The target is a TonB C-terminal domain-containing protein from Pseudoalteromonas.

Target sequence: MKIQLLIGLLILGSCWGAAAKTVYADIKSTQLSPSIETSIWQKKGNITPKYPLALAKRKLAGCTVFKVMVDADGKTDDIEQIASIPSKKLAKHAKQLIKSWQWSPVDTQHLGREEKLMRIDFCLGGADLADAQMRCEAQAKLDCE

Starting antibody Fv, with VH and VL each numbered sequentially: VH: QVQLQESGPGLVKPSETLSLTCTVSGFSINDYLLHWVRQAPGKGLEWLGVITTDQFTFYNTPFTSRLTISVDTSKNQFSLKLSSVTAADTAVYYCARDDSSYFDHWGQGTLVTVSS VL: EIVLTQSPDFQSVTPKEKVTITCRASQSVSNSLHWYQQKPDQSPKLLIKHASTLVSGIPSRFSGSGSGTDFTLTINSLEAEDAATYYCQQALFLPLTFGQGTKLEIK

The two are predicted to dock like this:
């Protein structure tokens, strides 16, 4: 009786080493300049960015910074990488996300060309989706270096 | 010859856990991303989740609280558990191998019916 | 999630005709868009990967084109065996998503 229980516990114990871990992901974009109050263009809509599969499968997370030129018609004209920490792969996917953005005027009477400094954070971890979002907001306040 | 085969009970009662196993051959499960996809009768394909080569899982949003994907490397198998099932979970369940973001090989599929 | 909208939902087609199926994504998926064929009572089969690359062993009458948000699957001369449901799939972003499907039948 006692020996059979010990054998059963040993078998169950050996299975613990293969347990999969659920990962939660979030992406946060931050306009570093100009301030919201002085912006000509604002990002249109409430499209929630989705985590790239290529980053998720490699567990890549971090931060990126770009110069983004928005022309007088509200179209993205140029995207220049400033930082991609820790991996250049983040910048590749962040650029794709920036290309997907649409712009609307803050004031339809004041249109023009605008240079923006944009930060995008790729965040992995957390106990659930809400915790992952809070951790990503905290990460976005740290230096991207 | 790459092959995937789903197995498990075809009938599950409401509120219970649906449990399936995918047995693979012709490759090591440690070398590829592995996915579960389902298809309700007469409906389209719905992606459920993926397990990575280092055993992290990502689930489709509606399933994050109910779905568990795991692997048994010694048996070259990976599994799906979906808890608290309802009639809406009645579907054909497929396992699939991911090669560079596309599903190059699929299992034959197994129908799971949830019936009260 | 990224919504993929296929057109048409259904088409009845005469053999040897050219068939065009479109897939529109709600956001750019670059070229990470794949096409699958599913015959009745079978699992899906990969036809086209990365928008335009024909998979080895798939007949050359199948082709794919597009990038970003607008994609097309073309069957240049339909054969009876091509009667199936066709799905597009984006795999750039999680969650992975499929189009609703396009069912082709032979007249």
């Amino acid at each position: 009786m006692k020996i059979q229980l010990l054998i059963g516990l040993l078998i169950l114990g050996s299975c613990w080493g293969a347990a999969a871990k659920t990962v939660y992901a979030d992406i946060k974009s931050t306009q570093l300049s100009p301030s919201i109050e002085t912006s000509i263009w604002q990002k249109k809509g409430n499209i929630t960015p989705k985590y790239p599969l290529a980053l998720a499968k490699r567990k890549l997370a971090g931060c990126t910074v770009f110069k983004v030129m928005v022309d007088a018609d509200g179209k993205t004209d140029d995207i220049e990488q400033i930082a991609s920490i820790p991996s250049k792969k983040l910048a590749k996917h962040a650029k794709q996300l920036i290309k997907s953005w649409q712009w609307s005027p803050v004031d339809t009477q004041h249109l023009g060309r605008e240079e923006k400094l944009m930060r995008i954070d790729f965040c992995l971890g957390g106990a659930d989706l809400a915790d992952a979002q809070m951790r990503c907001e905290a990460q976005a306040k740290l230096d991207c270096e | 010859q790459v092959q995937l085969q789903e197995s498990g009970p075809g009938l599950v009662k409401p509120s219970e856990t649906l449990s399936l196993t995918c047995t693979v051959s012709g490759f090591s499960i440690n070398d590829y991303l592995l996915h579960w996809v389902r298809q309700a009768p007469g409906k389209g394909l719905e992606w459920l989740g993926v397990i990575t080569t280092d055993q992290f899982t990502f689930y489709n949003t509606p399933f994050t609280s109910r779905l568990t994907i795991s692997v048994d490397t010694s048996k070259n198998q990976f599994s799906l558990k979906l808890s608290s099932v309802t009639a809406a979970d009645t579907a054909v369940y497929y396992c699939a191998r991911d090669d560079s973001s596309y599903f190059d090989h699929w299992g034959q599929g197994t129908l799971v019916t949830v019936s009260s | 999630e990224i919504v993929l909208t296929q057109s048409p939902d259904f088409q009845s087609v005469t053999p040897k005709e050219k068939v065009t199926i479109t897939c529109r994504a709600s956001q750019s998926v670059s070229n990470s868009l794949h096409w699958y064929q599913q015959k009745p009572d079978q699992s899906p089969k990969l036809l086209i990967k990365h928008a335009s690359t024909l998979v080895s062993g798939i007949p050359s009458r199948f082709s794919g084109s597009g990038s970003g948000t607008d994609f097309t699957l073309t069957i240049n001369s339909l054969e009876a065996e091509d009667a199936a449901t066709y799905y597009c799939q984006q795999a750039l972003f999680l969650p992975l998503t499929f189009g609703q499907g396009t069912k082709l039948e032979i007249k």

All structures and binding effects described here were inferred by computation, not measured.

The first trial combined VH F56R with VL L94I, and the modelled interaction became much weaker. VH Phe56, in CDR-H2, had rested against target Lys21, Val23 and Lys59, while VL Leu94, in CDR-L3, lay against target Leu53 and shared a backbone hydrogen bond with Tyr51. The variant could not be placed reliably, but a positively charged arginine near two lysines was a plausible liability. The starting design remained the current lead.

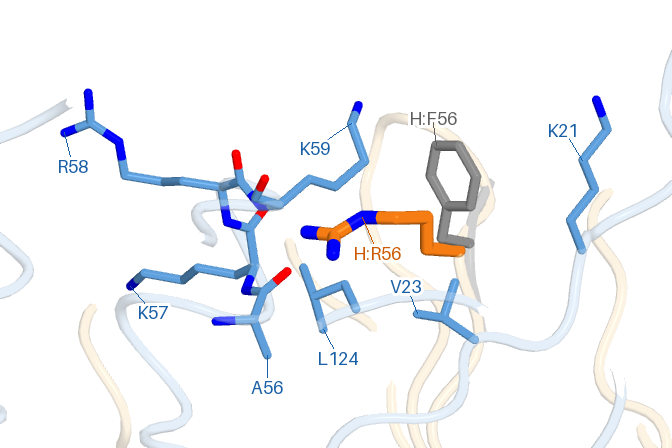
VH F56R near target Lys21, Val23 and Lys59, with the old side chain gray, the new one orange and target residues blue. Only one of the repeated predictions is pictured each time, with dashes for its possible hydrogen bonds; the discussion ignores those that don't recur across predictions.

VH T57W with VL L94Q underperformed badly in silico. VH Thr57 had paired its backbone with target Lys21 and Val23, making further hydrogen bonds to Thr22 and the Lys21 backbone. No dependable arrangement emerged afterwards. Tryptophan may have been too bulky where the chains ran so close, and glutamine brought a polar group to a hydrophobic contact with target Leu53.

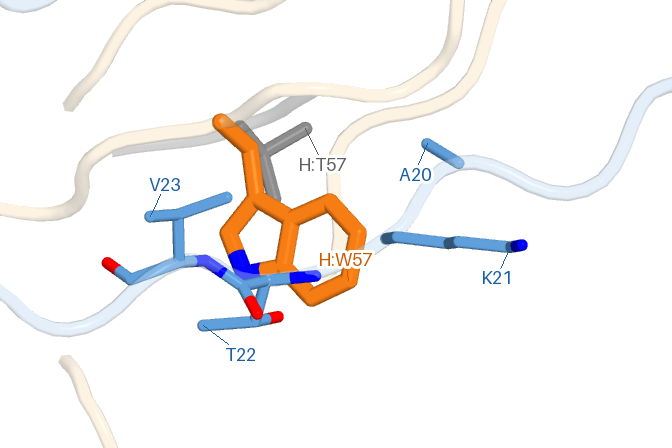
VH T57W beside target Ala20, Lys21, Thr22 and Val23.

The third trial, VH D54E plus VH T57E, was predicted to destabilize the complex severely. VH Asp54 had only grazed target Lys59, whereas VH Thr57 was central to the CDR-H2 hydrogen bonding. The glutamates' contacts were uncertain. Despite the nearby target lysines, a longer, charged side chain at VH 57 may have disturbed the backbone pairing.

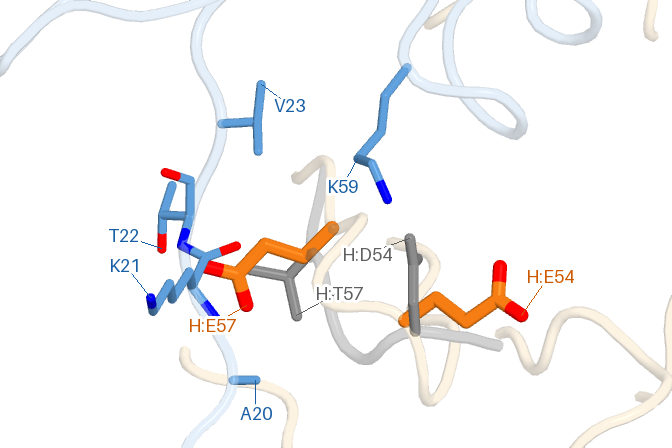
VH D54E and T57E with target Lys21, Thr22, Val23 and Lys59.

Next came VH T57N and VH F58G, which were expected to hurt binding greatly. VH Phe58 had nestled against a hydrophobic patch formed by target Val23, Ala56 and Leu124. Although the new geometry was unresolved, glycine would leave that patch uncovered and loosen the backbone, and asparagine might not reproduce threonine's hydrogen bonds.

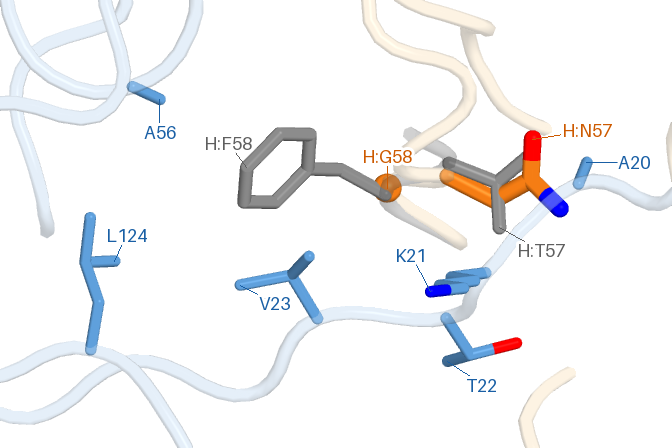
VH T57N and F58G near target Thr22, Val23, Ala56 and Leu124.

With VL L92F and VL L94F, the modelled interaction weakened sharply. These CDR-L3 leucines had made backbone hydrogen bonds to target Leu53 and Tyr51, respectively, and the variant found no convincing way to sit on the target. Phenylalanine preserved their hydrophobic character, so size or shape was the likelier problem.

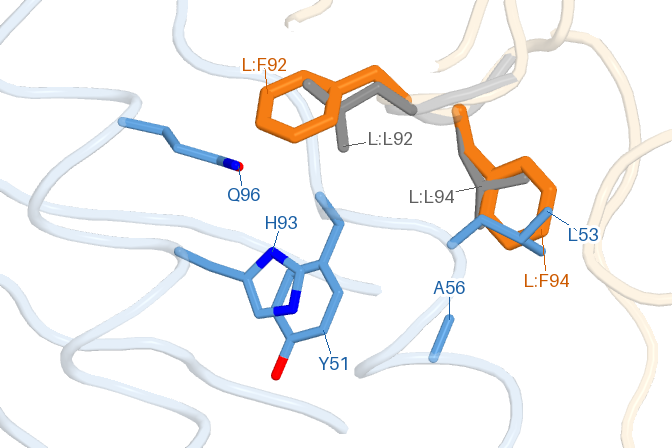
VL L92F and L94F with target Tyr51, Leu53, His93 and Gln96.

The sixth trial introduced VH D54Y and VH Q55F, and it fell far behind the current lead in silico. VH Gln55 had bonded through its backbone to target Lys21, while VH Asp54 sat at the fringe of Lys59. Neither new ring could be located with confidence. Trading an acid and an amide for aromatics may have suited this lysine-rich surface poorly.

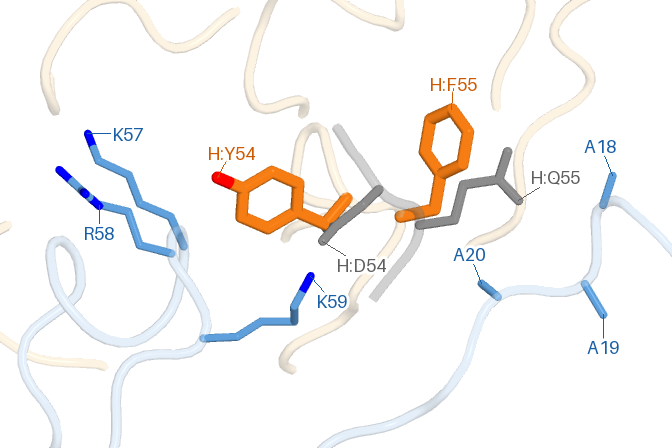
VH D54Y and Q55F near target Ala20, Lys57, Arg58 and Lys59.

VH T57A with VL F93Y made the modelled interaction stronger. VH Ala57 kept the backbone pairing with target Lys21 and Val23 but gave up threonine's additional hydrogen bonds, suggesting that they were dispensable. VL Tyr93 lay against target Lys50 and Pro52, as phenylalanine had, preserving a flat ring suited to proline and to lysine's hydrocarbon stem.

Elsewhere, VH Thr64 gained contact with target Tyr24, and the framework residue VH Ile69 formed a backbone hydrogen bond with target Ala20. The smaller alanine may have let this target segment settle closer, though neither substitution was tested alone. Both were carried forward in the current lead.

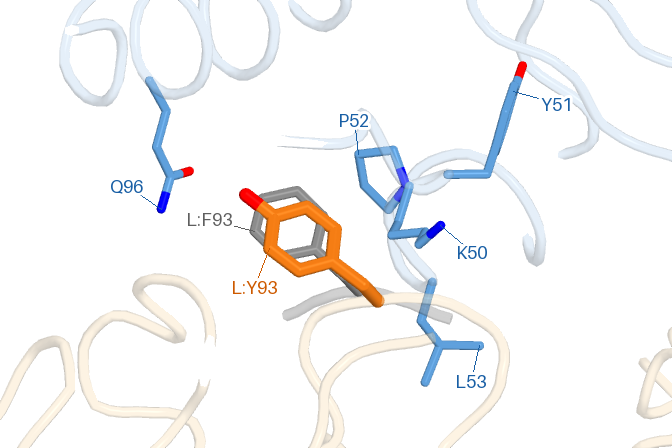
VL F93Y beside target Lys50, Tyr51 and Pro52.

Pairing VH F56A with VL L94F was predicted to be strongly destabilizing, and left no trustworthy model of the interface. Alanine lacked most of the side chain that had reached target Lys21, Val23 and Lys59. Phenylalanine, meanwhile, may have crowded the spot where VL Leu94 met target Leu53.

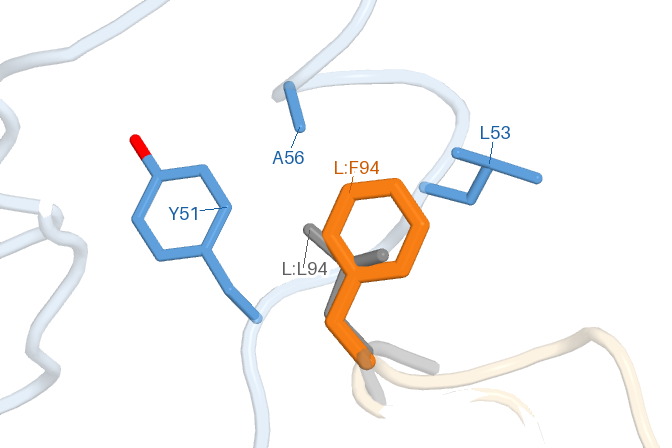
VL L94F with target Tyr51, Leu53 and Ala56.

In the ninth trial, VH Q55Y and VL L94K underperformed by a wide margin in silico. Both original residues had made backbone hydrogen bonds, to target Lys21 and Tyr51 respectively, and whether these survived was unclear. Lysine seemed an awkward partner for target Leu53, since burying a charge against a hydrocarbon side chain is costly.

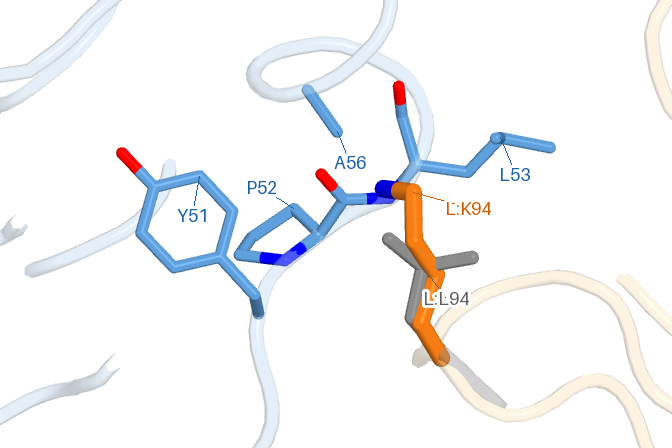
VL L94K near target Tyr51, Pro52 and Leu53.

VH F58I together with VL Q27V was expected to hurt binding substantially. VL Gln27, in CDR-L1, had merely brushed target Ile47, Thr48 and Lys50, while VH Phe58 covered Val23, Ala56 and Leu124. The variant's placement was doubtful, but the smaller, branched isoleucine may have been unable to span that patch as the ring had.

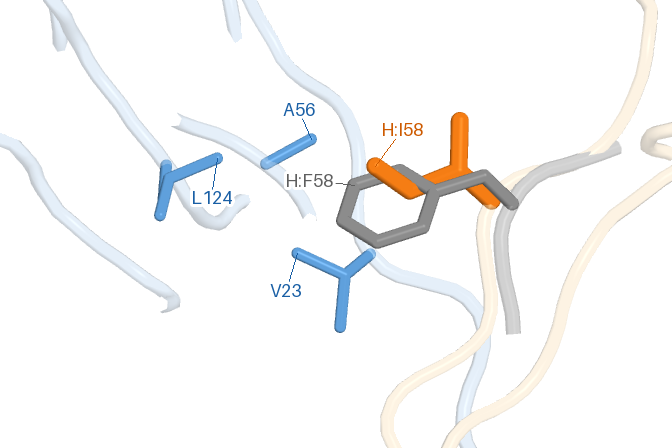
VH F58I with target Val23, Ala56 and Leu124.

The eleventh trial, VH A57L and VL A91Y, gave a much weaker modelled interaction. VH Ala57 had run along the backbone of target Lys21 and Val23, and VL Ala91 had made only glancing contact with target Leu53. Both substitutions added considerable bulk, so crowding was a reasonable guess, although there was no reliable structure to confirm it.

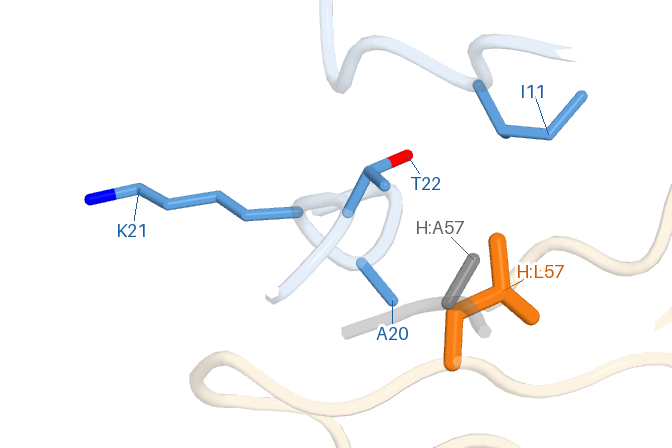
VH A57L near target Ile11, Ala20, Lys21 and Thr22.

For VH L33Q plus VL L94Y, the prediction was a heavily destabilized complex. VH Leu33, in CDR-H1, had leaned on target Lys57, and VL Leu94 on target Leu53. The replacements' contacts could not be established. Glutamine may have offered too little nonpolar surface, while tyrosine may have needed more room than leucine.

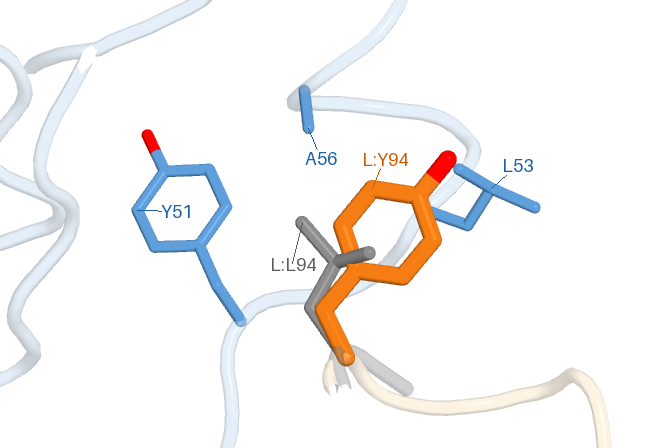
VL L94Y beside target Tyr51, Leu53 and Ala56.

Combining VH A57M with VL L94F produced a design that greatly underperformed in silico. The substitutions enlarged residues whose backbones had bonded to the target, at Lys21 and Val23 for VH and at Tyr51 for VL. No clear binding mode remained, consistent with limited space at one or both positions.

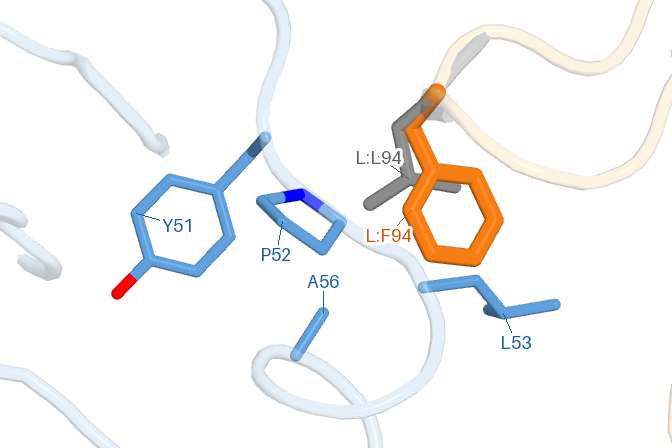
VL L94F near target Tyr51, Pro52, Leu53 and Ala56.

The fourteenth trial, VH F56L and VL L92E, was predicted to stabilize the complex. VH Leu56 retained the contacts with target Lys21, Val23 and Lys59, suggesting that a sizeable hydrophobic side chain sufficed without a ring. VL Glu92 kept the backbone hydrogen bond to target Leu53. Its charge may have complemented this lysine-rich region of the target, although it showed no salt bridge.

Farther away, VH Asp72 gained contact with target Trp16, while VH Asp54 lost a salt bridge to target Lys59 and VH Thr64 parted from target Tyr24. This mixed exchange did not clearly explain the gain, and neither substitution could be credited alone. Both became part of the current lead.

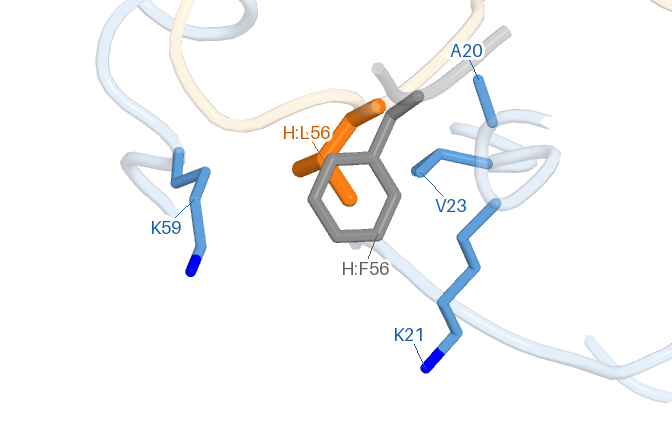
VH F56L with target Ala20, Lys21, Val23 and Lys59.

VH S101I and VL E92R weakened the modelled interaction drastically. VH Ser101, in CDR-H3, had scarcely reached target Leu53, the residue whose backbone bonded to VL Glu92. The new interface was poorly defined. Reversing the charge near a basic surface could have been unfavorable, as could isoleucine's extra bulk.

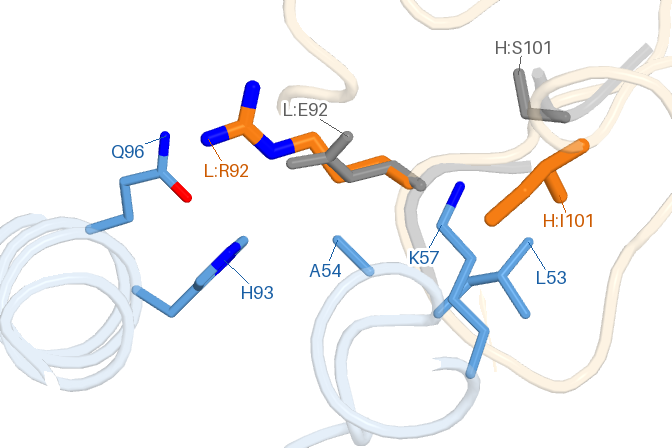
VH S101I and VL E92R near target Leu53, Lys57, His93 and Gln96.

Within CDR-L3, VL A91Y and VL Y93I were expected to hurt binding severely. Isoleucine removed the ring that had lain against target Lys50 and Pro52, while tyrosine replaced a small residue at the edge of target Leu53. Without a credible bound structure, lost packing and new crowding remained equally plausible explanations.

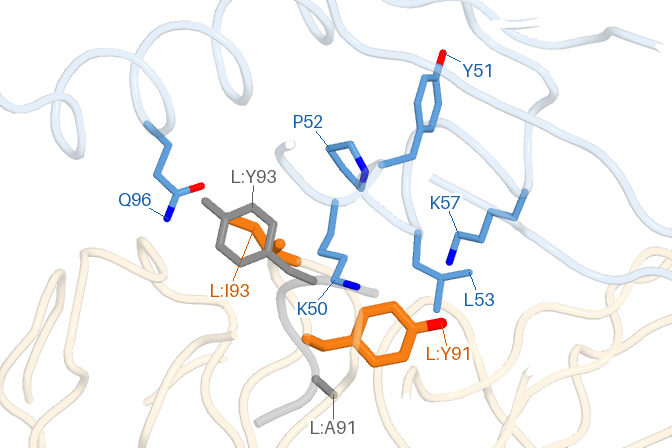
VL A91Y and Y93I with target Lys50, Pro52 and Leu53.

VH D54W with VH A57N performed far worse than the current lead in silico. VH Asp54 had been only marginally in touch with target Lys59, and VH Ala57 had maintained the backbone pairing with target Lys21 and Val23. The variant's contacts were indeterminate, but the result matched every other trial that put something larger than threonine at VH 57.

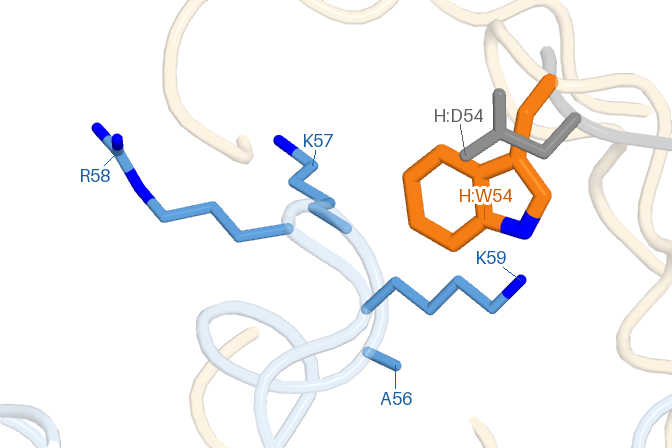
VH D54W near target Ala56, Lys57, Arg58 and Lys59.

The best design overall came from the fourteenth trial and carried VH F56L, VH T57A, VL L92E and VL F93Y. It far outperformed the starting antibody in silico, with an interface predicted at moderate confidence.

Final sequence: VH: QVQLQESGPGLVKPSETLSLTCTVSGFSINDYLLHWVRQAPGKGLEWLGVITTDQLAFYNTPFTSRLTISVDTSKNQFSLKLSSVTAADTAVYYCARDDSSYFDHWGQGTLVTVSS VL: EIVLTQSPDFQSVTPKEKVTITCRASQSVSNSLHWYQQKPDQSPKLLIKHASTLVSGIPSRFSGSGSGTDFTLTINSLEAEDAATYYCQQAEYLPLTFGQGTKLEIK

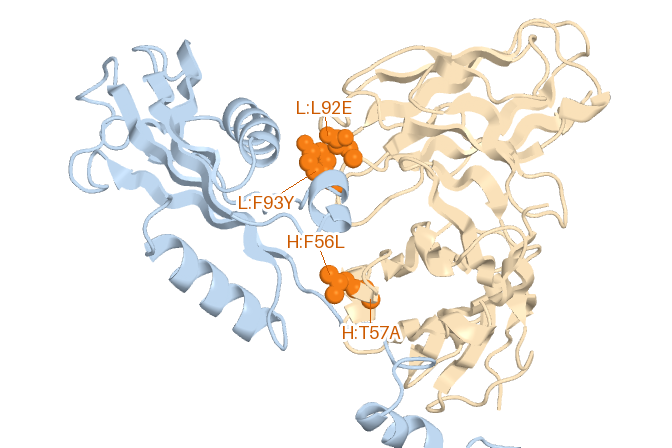
The whole final complex, with the target pale blue, the binder pale orange and the side chains of VH F56L, VH T57A, VL L92E and VL F93Y as orange spheres.

The predictions favored a binder that paired its backbone with two stretches of the target. VH Gln55 and Ala57 held the Lys21 to Val23 segment, with framework VH Ile69 and Val71 extending the pairing to target Ala20 and Ala18. VL Glu92 and Leu94 held target Leu53 and Tyr51.

Around those bonds, the favored side chains were a sizeable hydrophobic one at VH 56, a small one at VH 57, and phenylalanine at VH 58 over target Val23, Ala56 and Leu124. In CDR-L3, the predictions favored an aromatic ring at VL 93 and leucine at VL 94, and accommodated glutamate at VL 92.

They argued against bulk at VH 54, VH 57 or VL 91, aromatics at VH 55, arginine at VH 56 or VL 92, and shrinking VH Phe58. Every design that replaced VL Leu94 also fared far worse in silico. Because the substitutions always came in pairs, these preferences remained inferences, best supported at the repeatedly varied VH 57 and VL 94.